An antibody Fv against a bacterial SH3 domain protein

The surface covered by the binder was a patch of strands and loops, bordered by a short helical segment, on a bacterial SH3 domain protein from Comamonadaceae, annotated as peptide-binding. It mixed basic side chains with asparagines and small hydrophobic spots. All structures and outcomes described here were computed, and none rests on a measurement of binding.

Target sequence: MRVLKRQGKWVQVQDFENDRGWVYAPLTSRTPYHIVKANVANIRTGPGTKYRVIARASRGDLLRTKAKKTGWVKVEQSNGQMGWMSKKLVWGW

Starting Fv, numbered sequentially along each chain: VH: DVQLQESGPGLVKPSQSLSLTCSVTGYSSFSKYSYSWIRQFPGNKLEWMGYIYSNGKTDFNPSLKSRFSITRDTSKNQFFLKLNSVTTEDTATYYCTRLDKELKVMAFWGQGTSVTVSS VL: DIQLTQTTSSLSASLGDRVTISCRASQDIDDVLNWYQQKPDGTVKLLIYYASDLYSGVPSRFTASGSGRDYSLAISNLEQEDIATYFCQQPIFFPLTFGGGTKLEIK

Here is the predicted structure of the unmutated complex.
Amino acid sequence: MRVLKRQGKWVQVQDFENDRGWVYAPLTSRTPYHIVKANVANIRTGPGTKYRVIARASRGDLLRTKAKKTGWVKVEQSNGQMGWMSKKLVWGW
Amino acid sequence: DVQLQESGPGLVKPSQSLSLTCSVTGYSSFSKYSYSWIRQFPGNKLEWMGYIYSNGKTDFNPSLKSRFSITRDTSKNQFFLKLNSVTTEDTATYYCTRLDKELKVMAFWGQGTSVTVSS
Amino acid sequence: DIQLTQTTSSLSASLGDRVTISCRASQDIDDVLNWYQQKPDGTVKLLIYYASDLYSGVPSRFTASGSGRDYSLAISNLEQEDIATYFCQQPIFFPLTFGGGTKLEIK
């Protein structure tokens, strides 16, 4: 599920089938997530392009948010792989 | 060994629809892969037209707007393009491709088929 | 849309030479860039994926590097079969886009 925009406590979201809707933000998952928007997205050992690529994600993948740094997010793939991604590659919190 | 072969008319009149078929042979798992259409204009410019994914969903180049669709027939190991309301600017060589399953790159290409849009 | 610029549209070299083909993206593409070879008969082959990785079956005399916005393909020990047009292609954001191509001729 992708967050497109916010208006007060409501967020516009898009699912993997490109259907859009508004949900009340307090009803969303307590665990923050990111969804990959890039067609191909590198996952790195650290928050920067100087860090080695250790995995890749595909458009639509749902990633648990673990940490944030300016321009970068630490995420966990469904298989438990953790790493850092540029915020340009994803949508979410 | 996977093989892709484009087929369809080489000449289409303006305002008509262009329909092309990509026939995929050399393996039995057609529906487990994603496929694409690419075209090459006179002067060598390549344009990605769109993907059809293994689950049947599609993503298209916005430049084609609503004129363009990709469909597939998994029982025949074929996928198709349809481009409506063609103009002379749609004159190109059309390629179909299969993506590498793991890498998600357009690794396997057909030989291309030339299409001219002319009166 | 991400524009890819190959400023050299054509180049000539001799058998055995080393050549380098450049590609510059209009924005940072996070080290994700592919290189394709198109033979004169129209046959297209993937050479390099994700900036520097050699696709299966491609000779090791093809190498590639780059980061951020600037990428290059190098061909060592040029052979006759290397006569082709070379395209860079970004797979990171839709619409996927290609460079304008660099035609290599062997004199």
């Amino acid at each position: 599920m992708r967050v497109l925009k916010r208006q007060g406590k409501w967020v516009q979201v898009q699912d993997f089938e490109n259907d859009r809707g508004w949900v009340y933000a307090p009803l969303t998952s307590r665990t923050p997530y990111h969804i990959v928007k890039a067609n191909v997205a590198n996952i790195r050992t650290g928050p920067g392009t100087k860090y080695r690529v250790i995995a890749r994600a595909s458009r639509g993948d749902l990633l648990r948010t673990k940490a944030k740094k300016t321009g970068w997010v630490k995420v966990e793939q469904s298989n438990g792989q953790m790493g850092w991604m540029s915020k340009k590659l994803v949508w979410g919190w | 060994d996977v093989q892709l072969q484009e087929s369809g008319p080489g000449l289409v009149k303006p305002s008509q629809s262009l329909s092309l078929t990509c026939s995929v042979t050399g393996y039995s798992s057609f529906s487990k892969y994603s496929y694409s259409w690419i075209r090459q204009f006179p002067g060598n410019k390549l344009e990605w037209m769109g993907y059809i994914y293994s689950n049947g969903k599609t993503d298209f180049n916005p430049s084609l707007k609503s004129r363009f669709s990709i469909t597939r027939d998994t029982s025949k190991n074929q996928f198709f393009l349809k481009l409506n309301s063609v103009t002379t600017e749609d004159t190109a060589t059309y390629y179909c491709t299969r993506l590498d399953k793991e890498l998600k790159v357009m690794a396997f290409w057909g030989q291309g088929t030339s299409v001219t849009v002319s009166s | 849309d991400i524009q890819l610029t190959q400023t050299t549209s054509s180049l000539s070299a001799s058998l055995g030479d080393r050549v380098t083909i450049s590609c510059r993206a209009s924005q940072d593409i996070d080290d994700v860039l592919n290189w394709y070879q198109q033979k004169p008969d129209g046959t297209v082959k993937l050479l390099i994926y994700y900036a520097s990785d050699l696709y299966s079956g491609v000779p090791s005399r093809f190498t590639a590097s780059g980061s951020g916005r600037d990428y290059s393909l190098a061909i060592s020990n040029l052979e006759q079969e290397d006569i082709a047009t070379y395209f860079c292609q970004q797979p990171i954001f839709f619409p996927l886009t290609f460079g304008g191509g660099t035609k290599l001729e062997i004199k």

At the outset, light Asp30 and Asp31 formed salt bridges with target Arg44, while light Val32 and Tyr50 rested against target Val40. Light Pro91 and Ile92 made backbone hydrogen bonds with target Asn39. Light Phe93 covered target Lys37, Ala38 and Leu89, and light Phe94 lay against target Asn39 and Arg59. This design was the first lead, and each step started from the best design then in hand.

The first step combined heavy p.Tyr51His with light p.Val32Gln, and predicted affinity was lower. Light Val32 had packed against target Val40, whereas the glutamine only grazed target Val40, Ala41 and Asn42. Heavy His51 lost the tyrosine's faint contact with target Asn39. A polar amide may have suited the hydrophobic spot poorly, although the mutations were not separated.

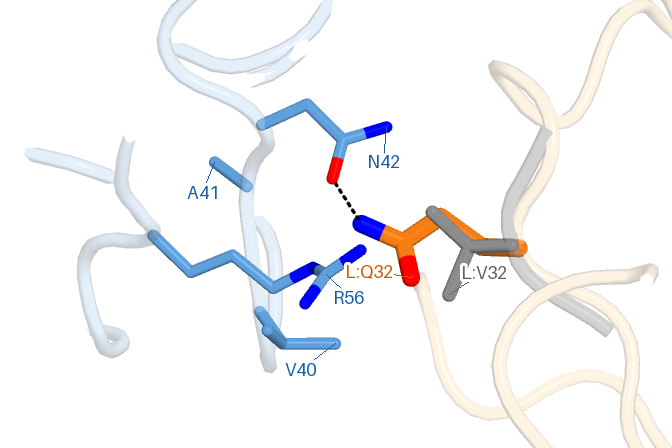
Light p.Val32Gln, with the old side chain in gray, the new one in orange, and target Val40, Ala41, Asn42 and Arg56 in blue. Dashes in these pictures mark polar contacts in a single prediction; the text follows the consensus of the predictions, so the two can differ.

With light p.Phe94Tyr and p.Leu96Lys, the design was expected to be a far weaker binder. Both original side chains had been near target Asn39, and the phenylalanine also met target Arg59. The variant could not be placed reliably, so its contacts were unknown; repulsion between the lysine and this basic surface was one possibility.

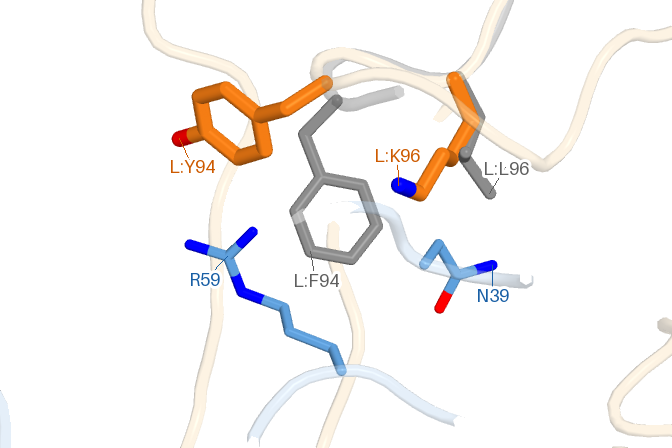
Light p.Phe94Tyr and p.Leu96Lys, overlaid on the earlier pose beside target Asn39 and Arg59.

Heavy p.Asp59Glu, in CDR-H2, was predicted to be neutral. The aspartate had only brushed target Arg59, and the longer glutamate found no lasting partner. Little was exchanged, and the starting design remained the current lead.

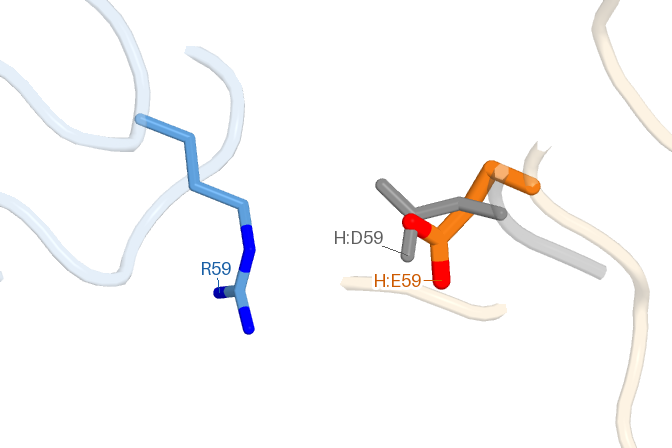
Heavy p.Asp59Glu beside target Arg59.

The modelled interface deteriorated with heavy p.Lys104Arg in CDR-H3. The lysine had scarcely reached target Ser58, while the arginine made a backbone hydrogen bond with target Asn39 and lay against it and Val40. However, light Val32 lost its packing on target Val40, as did light Phe93 on target Lys37. The larger side chain appeared to gain its contacts at the light chain's expense.

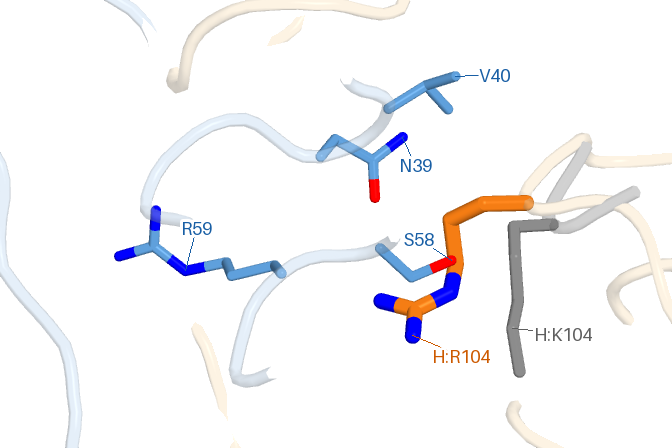
Heavy p.Lys104Arg near target Asn39, Val40, Ser58 and Arg59, with the old binder overlaid on the new pose.

Light p.Asp30Asn and p.Phe93Leu were together predicted to be deleterious. Light Asn30 hydrogen-bonded to target Asn42 and Arg44 but, being uncharged, could not keep the salt bridge. Light Leu93 retained target Ala38 and gave up the ring's contacts with target Lys37 and Leu89. Either the missing charge or the smaller hydrophobic surface could have been responsible.

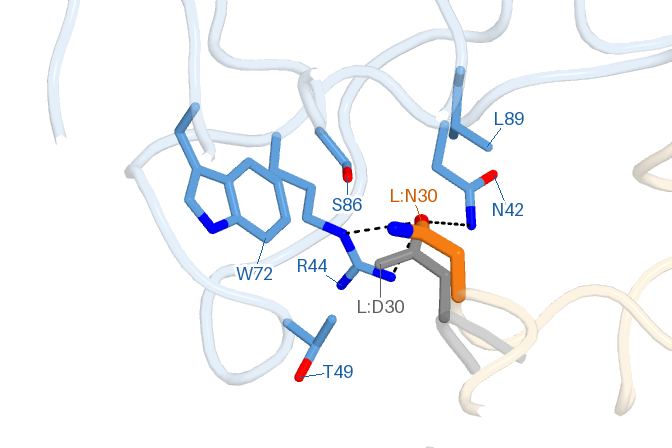
Light p.Asp30Asn among target Asn42, Arg44, Thr49, Ser86 and Leu89.

Light p.Leu96Val, in CDR-L3, left predicted affinity about the same. Shortening the side chain removed only a marginal contact with target Asn39 and preserved its aliphatic character. The mutation was not carried forward.

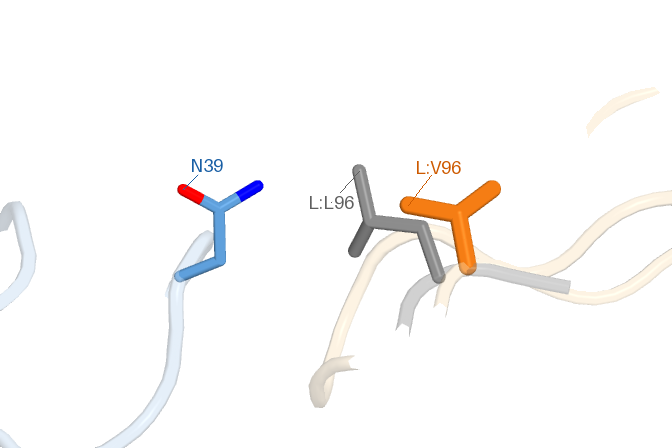
Light p.Leu96Val beside target Asn39.

Light p.Asp30Glu, in CDR-L1, was predicted to be beneficial. The glutamate kept the salt bridge with target Arg44 and the backbone hydrogen bonds with target Asn42 and Arg44. It also reached target Thr49 and hydrogen-bonded to target Ser86, suggesting that the extra methylene supplied useful reach without sacrificing charge. Packing shifted elsewhere: light Leu96 settled against target Asn39, while light Val32 and Phe93 lost contacts. This variant became the current lead.

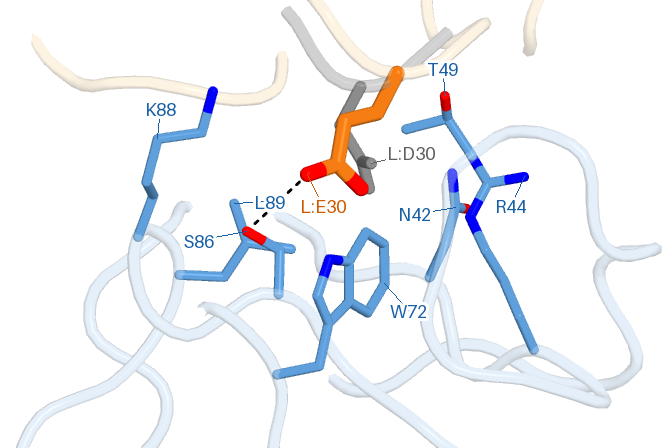
Light p.Asp30Glu among target Asn42, Arg44, Thr49, Trp72 and Ser86.

The next step paired heavy p.Lys57Arg with light p.Pro91Ile, and the modelled interface improved. Light Ile91 preserved the backbone hydrogen bond with target Asn39 and added packing on target Val40, which light Val32 also regained. Among the losses was the salt bridge from light Asp31 to target Arg44. Heavy residue 57 had no persistent target contact in either form, so the isoleucine was the likelier contributor, though it was not tested alone. Both mutations were kept.

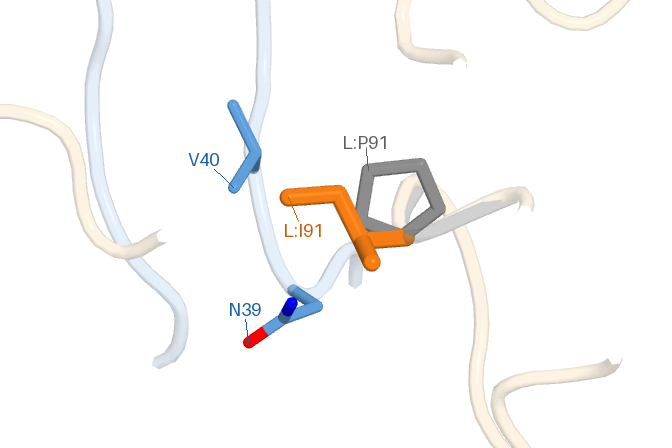
Light p.Pro91Ile beside target Asn39 and Val40.

Predicted affinity was much lower after light p.Tyr50Trp and p.Leu96Asp. In CDR-L2, the tyrosine had spanned target Val40 and Arg56, but the tryptophan met only the latter. Light Asp96 replaced packing on target Asn39 with a hydrogen bond, and light Ile92 lost its main-chain bond to that residue. Light Ile91 also left target Val40. New heavy-chain contacts with target Arg59 and Trp22 apparently could not offset this disruption of the centre.

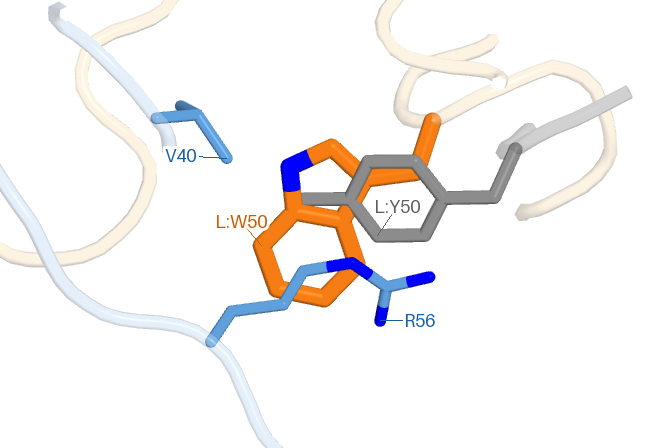
Light p.Tyr50Trp beside target Val40 and Arg56.

Light p.Ile91Gln with p.Ile92Val was predicted to be strongly deleterious. Both positions kept their backbone hydrogen bonds with target Asn39, but the glutamine no longer packed against target Val40 and the shorter valine fell short of target Leu89. The backbone bonds thus seemed insufficient without the hydrophobic contacts flanking them.

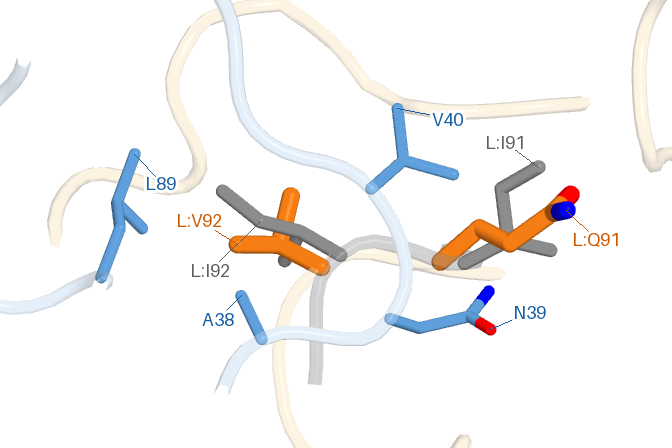
Light p.Ile91Gln and p.Ile92Val near target Ala38, Asn39, Val40 and Leu89.

A variant carrying heavy p.Asp59Gly and light p.Glu30Arg was expected to be a much weaker binder. Light Glu30 had paired with target Arg44, whereas heavy Asp59 had only skimmed target Arg59. No dependable model of the new complex emerged. Charge reversal opposite target Arg44 was a plausible cause, but a cost from the glycine could not be excluded.

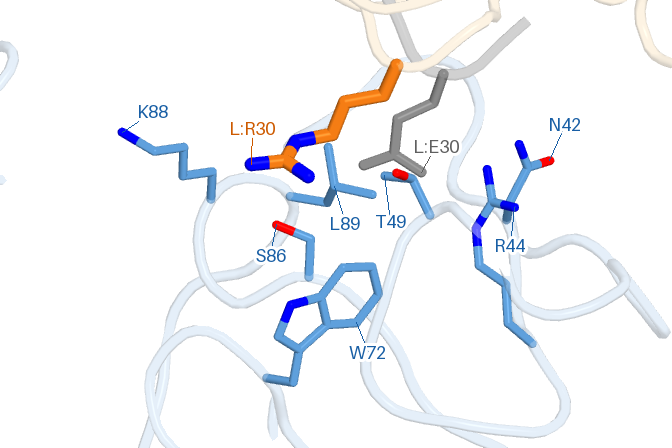
Light p.Glu30Arg among target Asn42, Arg44, Thr49, Ser86 and Lys88.

When heavy p.Tyr53Arg was combined with light p.Ile91Val, the modelled interface deteriorated. Heavy Tyr53 had lightly touched target Asn39, and its replacement put a positive charge close to target Arg59. Light Val91 kept the backbone hydrogen bond but lost the packing on target Val40. Repulsion and shorter reach may both have counted, and the current lead stood.

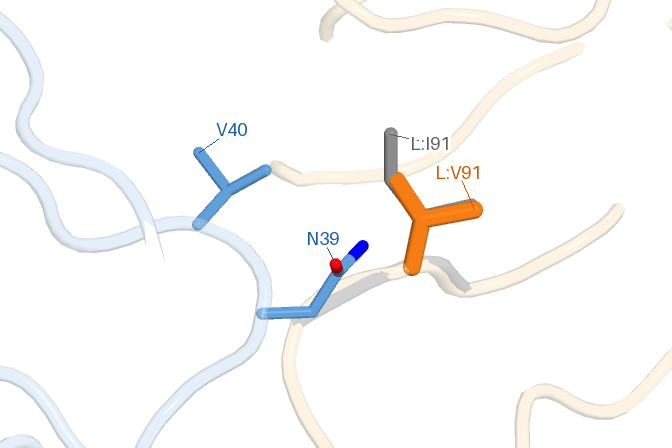
Light p.Ile91Val beside target Asn39 and Val40.

Heavy p.Tyr51Val together with light p.Leu96Tyr gave far lower predicted affinity. Heavy Val51 lost a slight contact with target Asn39, and light Phe93 came away from target Lys88. Yet light Tyr96 kept the leucine's packing on target Asn39 and added a hydrogen bond, while heavy Lys104 gained one to target Ser58. The contacts did not explain so large a decline.

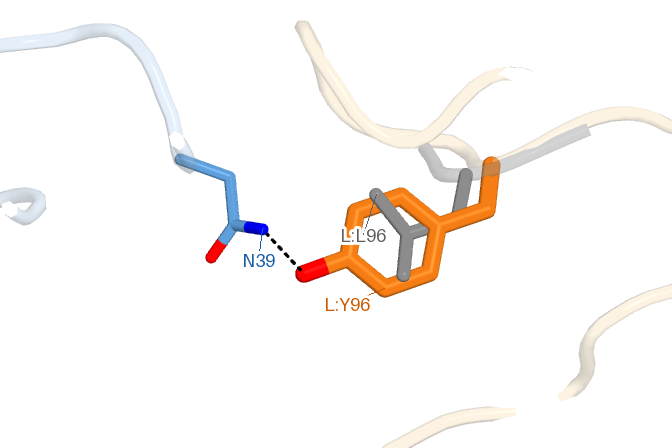
Light p.Leu96Tyr beside target Asn39.

Light p.Asp31Glu and p.Phe94Leu yielded a design expected to be a stronger binder. Light Asp31 had no stable partner in the current lead, and the longer glutamate restored the salt bridge with target Arg44. Light Leu94 met target Asn39 and Arg59 as the phenylalanine had, suggesting that a ring was unnecessary there. Heavy Tyr51 also gained a hydrogen bond to target Asn39. Both mutations entered the current lead, their separate shares unknown.

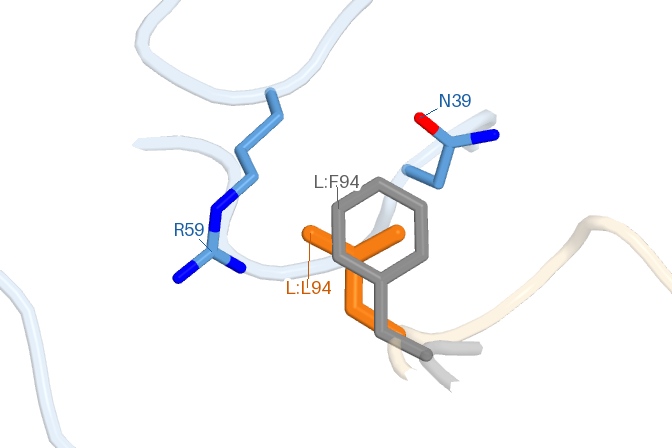
Light p.Phe94Leu beside target Asn39 and Arg59.

With light p.Tyr50Asn and p.Phe93Tyr, the modelled interface deteriorated sharply. Light Asn50 traded packing on target Val40 and Arg56 for hydrogen bonds to target Asn42 and Arg56. Light Tyr93 bonded to the backbone of target Lys88 but lost target Lys37 and Leu89. Light Glu30 also lost its salt bridge with target Arg44. The added hydrogen bonds seemed poor compensation, perhaps because polar groups must shed water to form them.

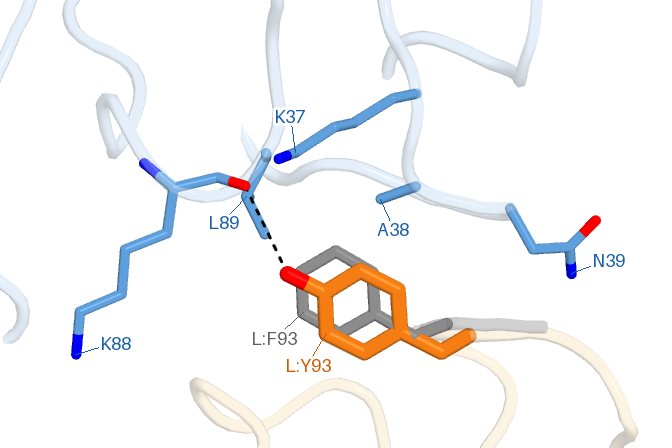
Light p.Phe93Tyr near target Lys37, Ala38, Asn39, Lys88 and Leu89.

The best design overall carried heavy p.Lys57Arg and light p.Asp30Glu, p.Asp31Glu, p.Pro91Ile and p.Phe94Leu. Its interface was modelled with confidence, and it was expected to be a far stronger binder than the starting Fv.

Final sequence: VH: DVQLQESGPGLVKPSQSLSLTCSVTGYSSFSKYSYSWIRQFPGNKLEWMGYIYSNGRTDFNPSLKSRFSITRDTSKNQFFLKLNSVTTEDTATYYCTRLDKELKVMAFWGQGTSVTVSS VL: DIQLTQTTSSLSASLGDRVTISCRASQDIEEVLNWYQQKPDGTVKLLIYYASDLYSGVPSRFTASGSGRDYSLAISNLEQEDIATYFCQQIIFLPLTFGGGTKLEIK

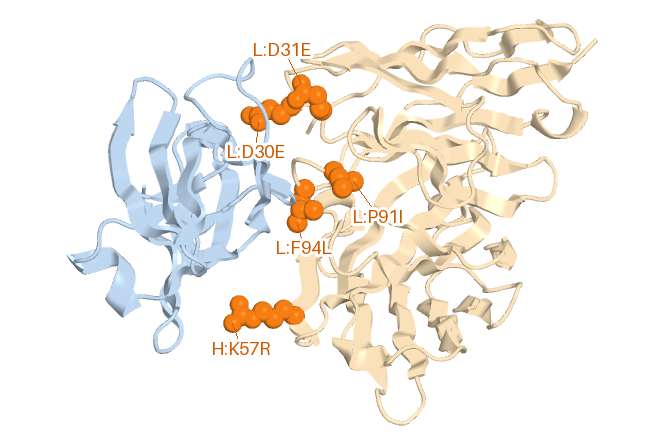
The whole final complex, with the target in pale blue, the binder in pale orange and the side chains that differ from the start as orange spheres.

Taken together, the predictions favored an interface carried mainly by the light chain. Target Arg44 was best served by glutamates at light 30 and 31, although only the former was tested alone. Target Val40 favored a hydrophobic surround of light Val32, Tyr50 and Ile91, and target Leu89 was covered by light Ile92 and Phe93. Target Asn39 was held by backbone hydrogen bonds with light 91 and 92, with nonpolar side chains such as leucine at light 94 and 96. In the final model, heavy Tyr51 added a hydrogen bond to target Asn39, and heavy Asp59 a salt bridge with target Arg59.

The predictions disfavored arginine at heavy 104. The other cautions came from paired mutations and were less certain: removing or reversing the charge at light 30, placing a positive charge near target Arg59, putting charged or aromatic residues at light 96, replacing light Tyr50 or heavy Tyr51, and making the hydrophobic side chains at light 32 and 91 to 93 shorter or more polar. Extra hydrogen bonds were generally not favored when they came at the cost of existing packing or a salt bridge.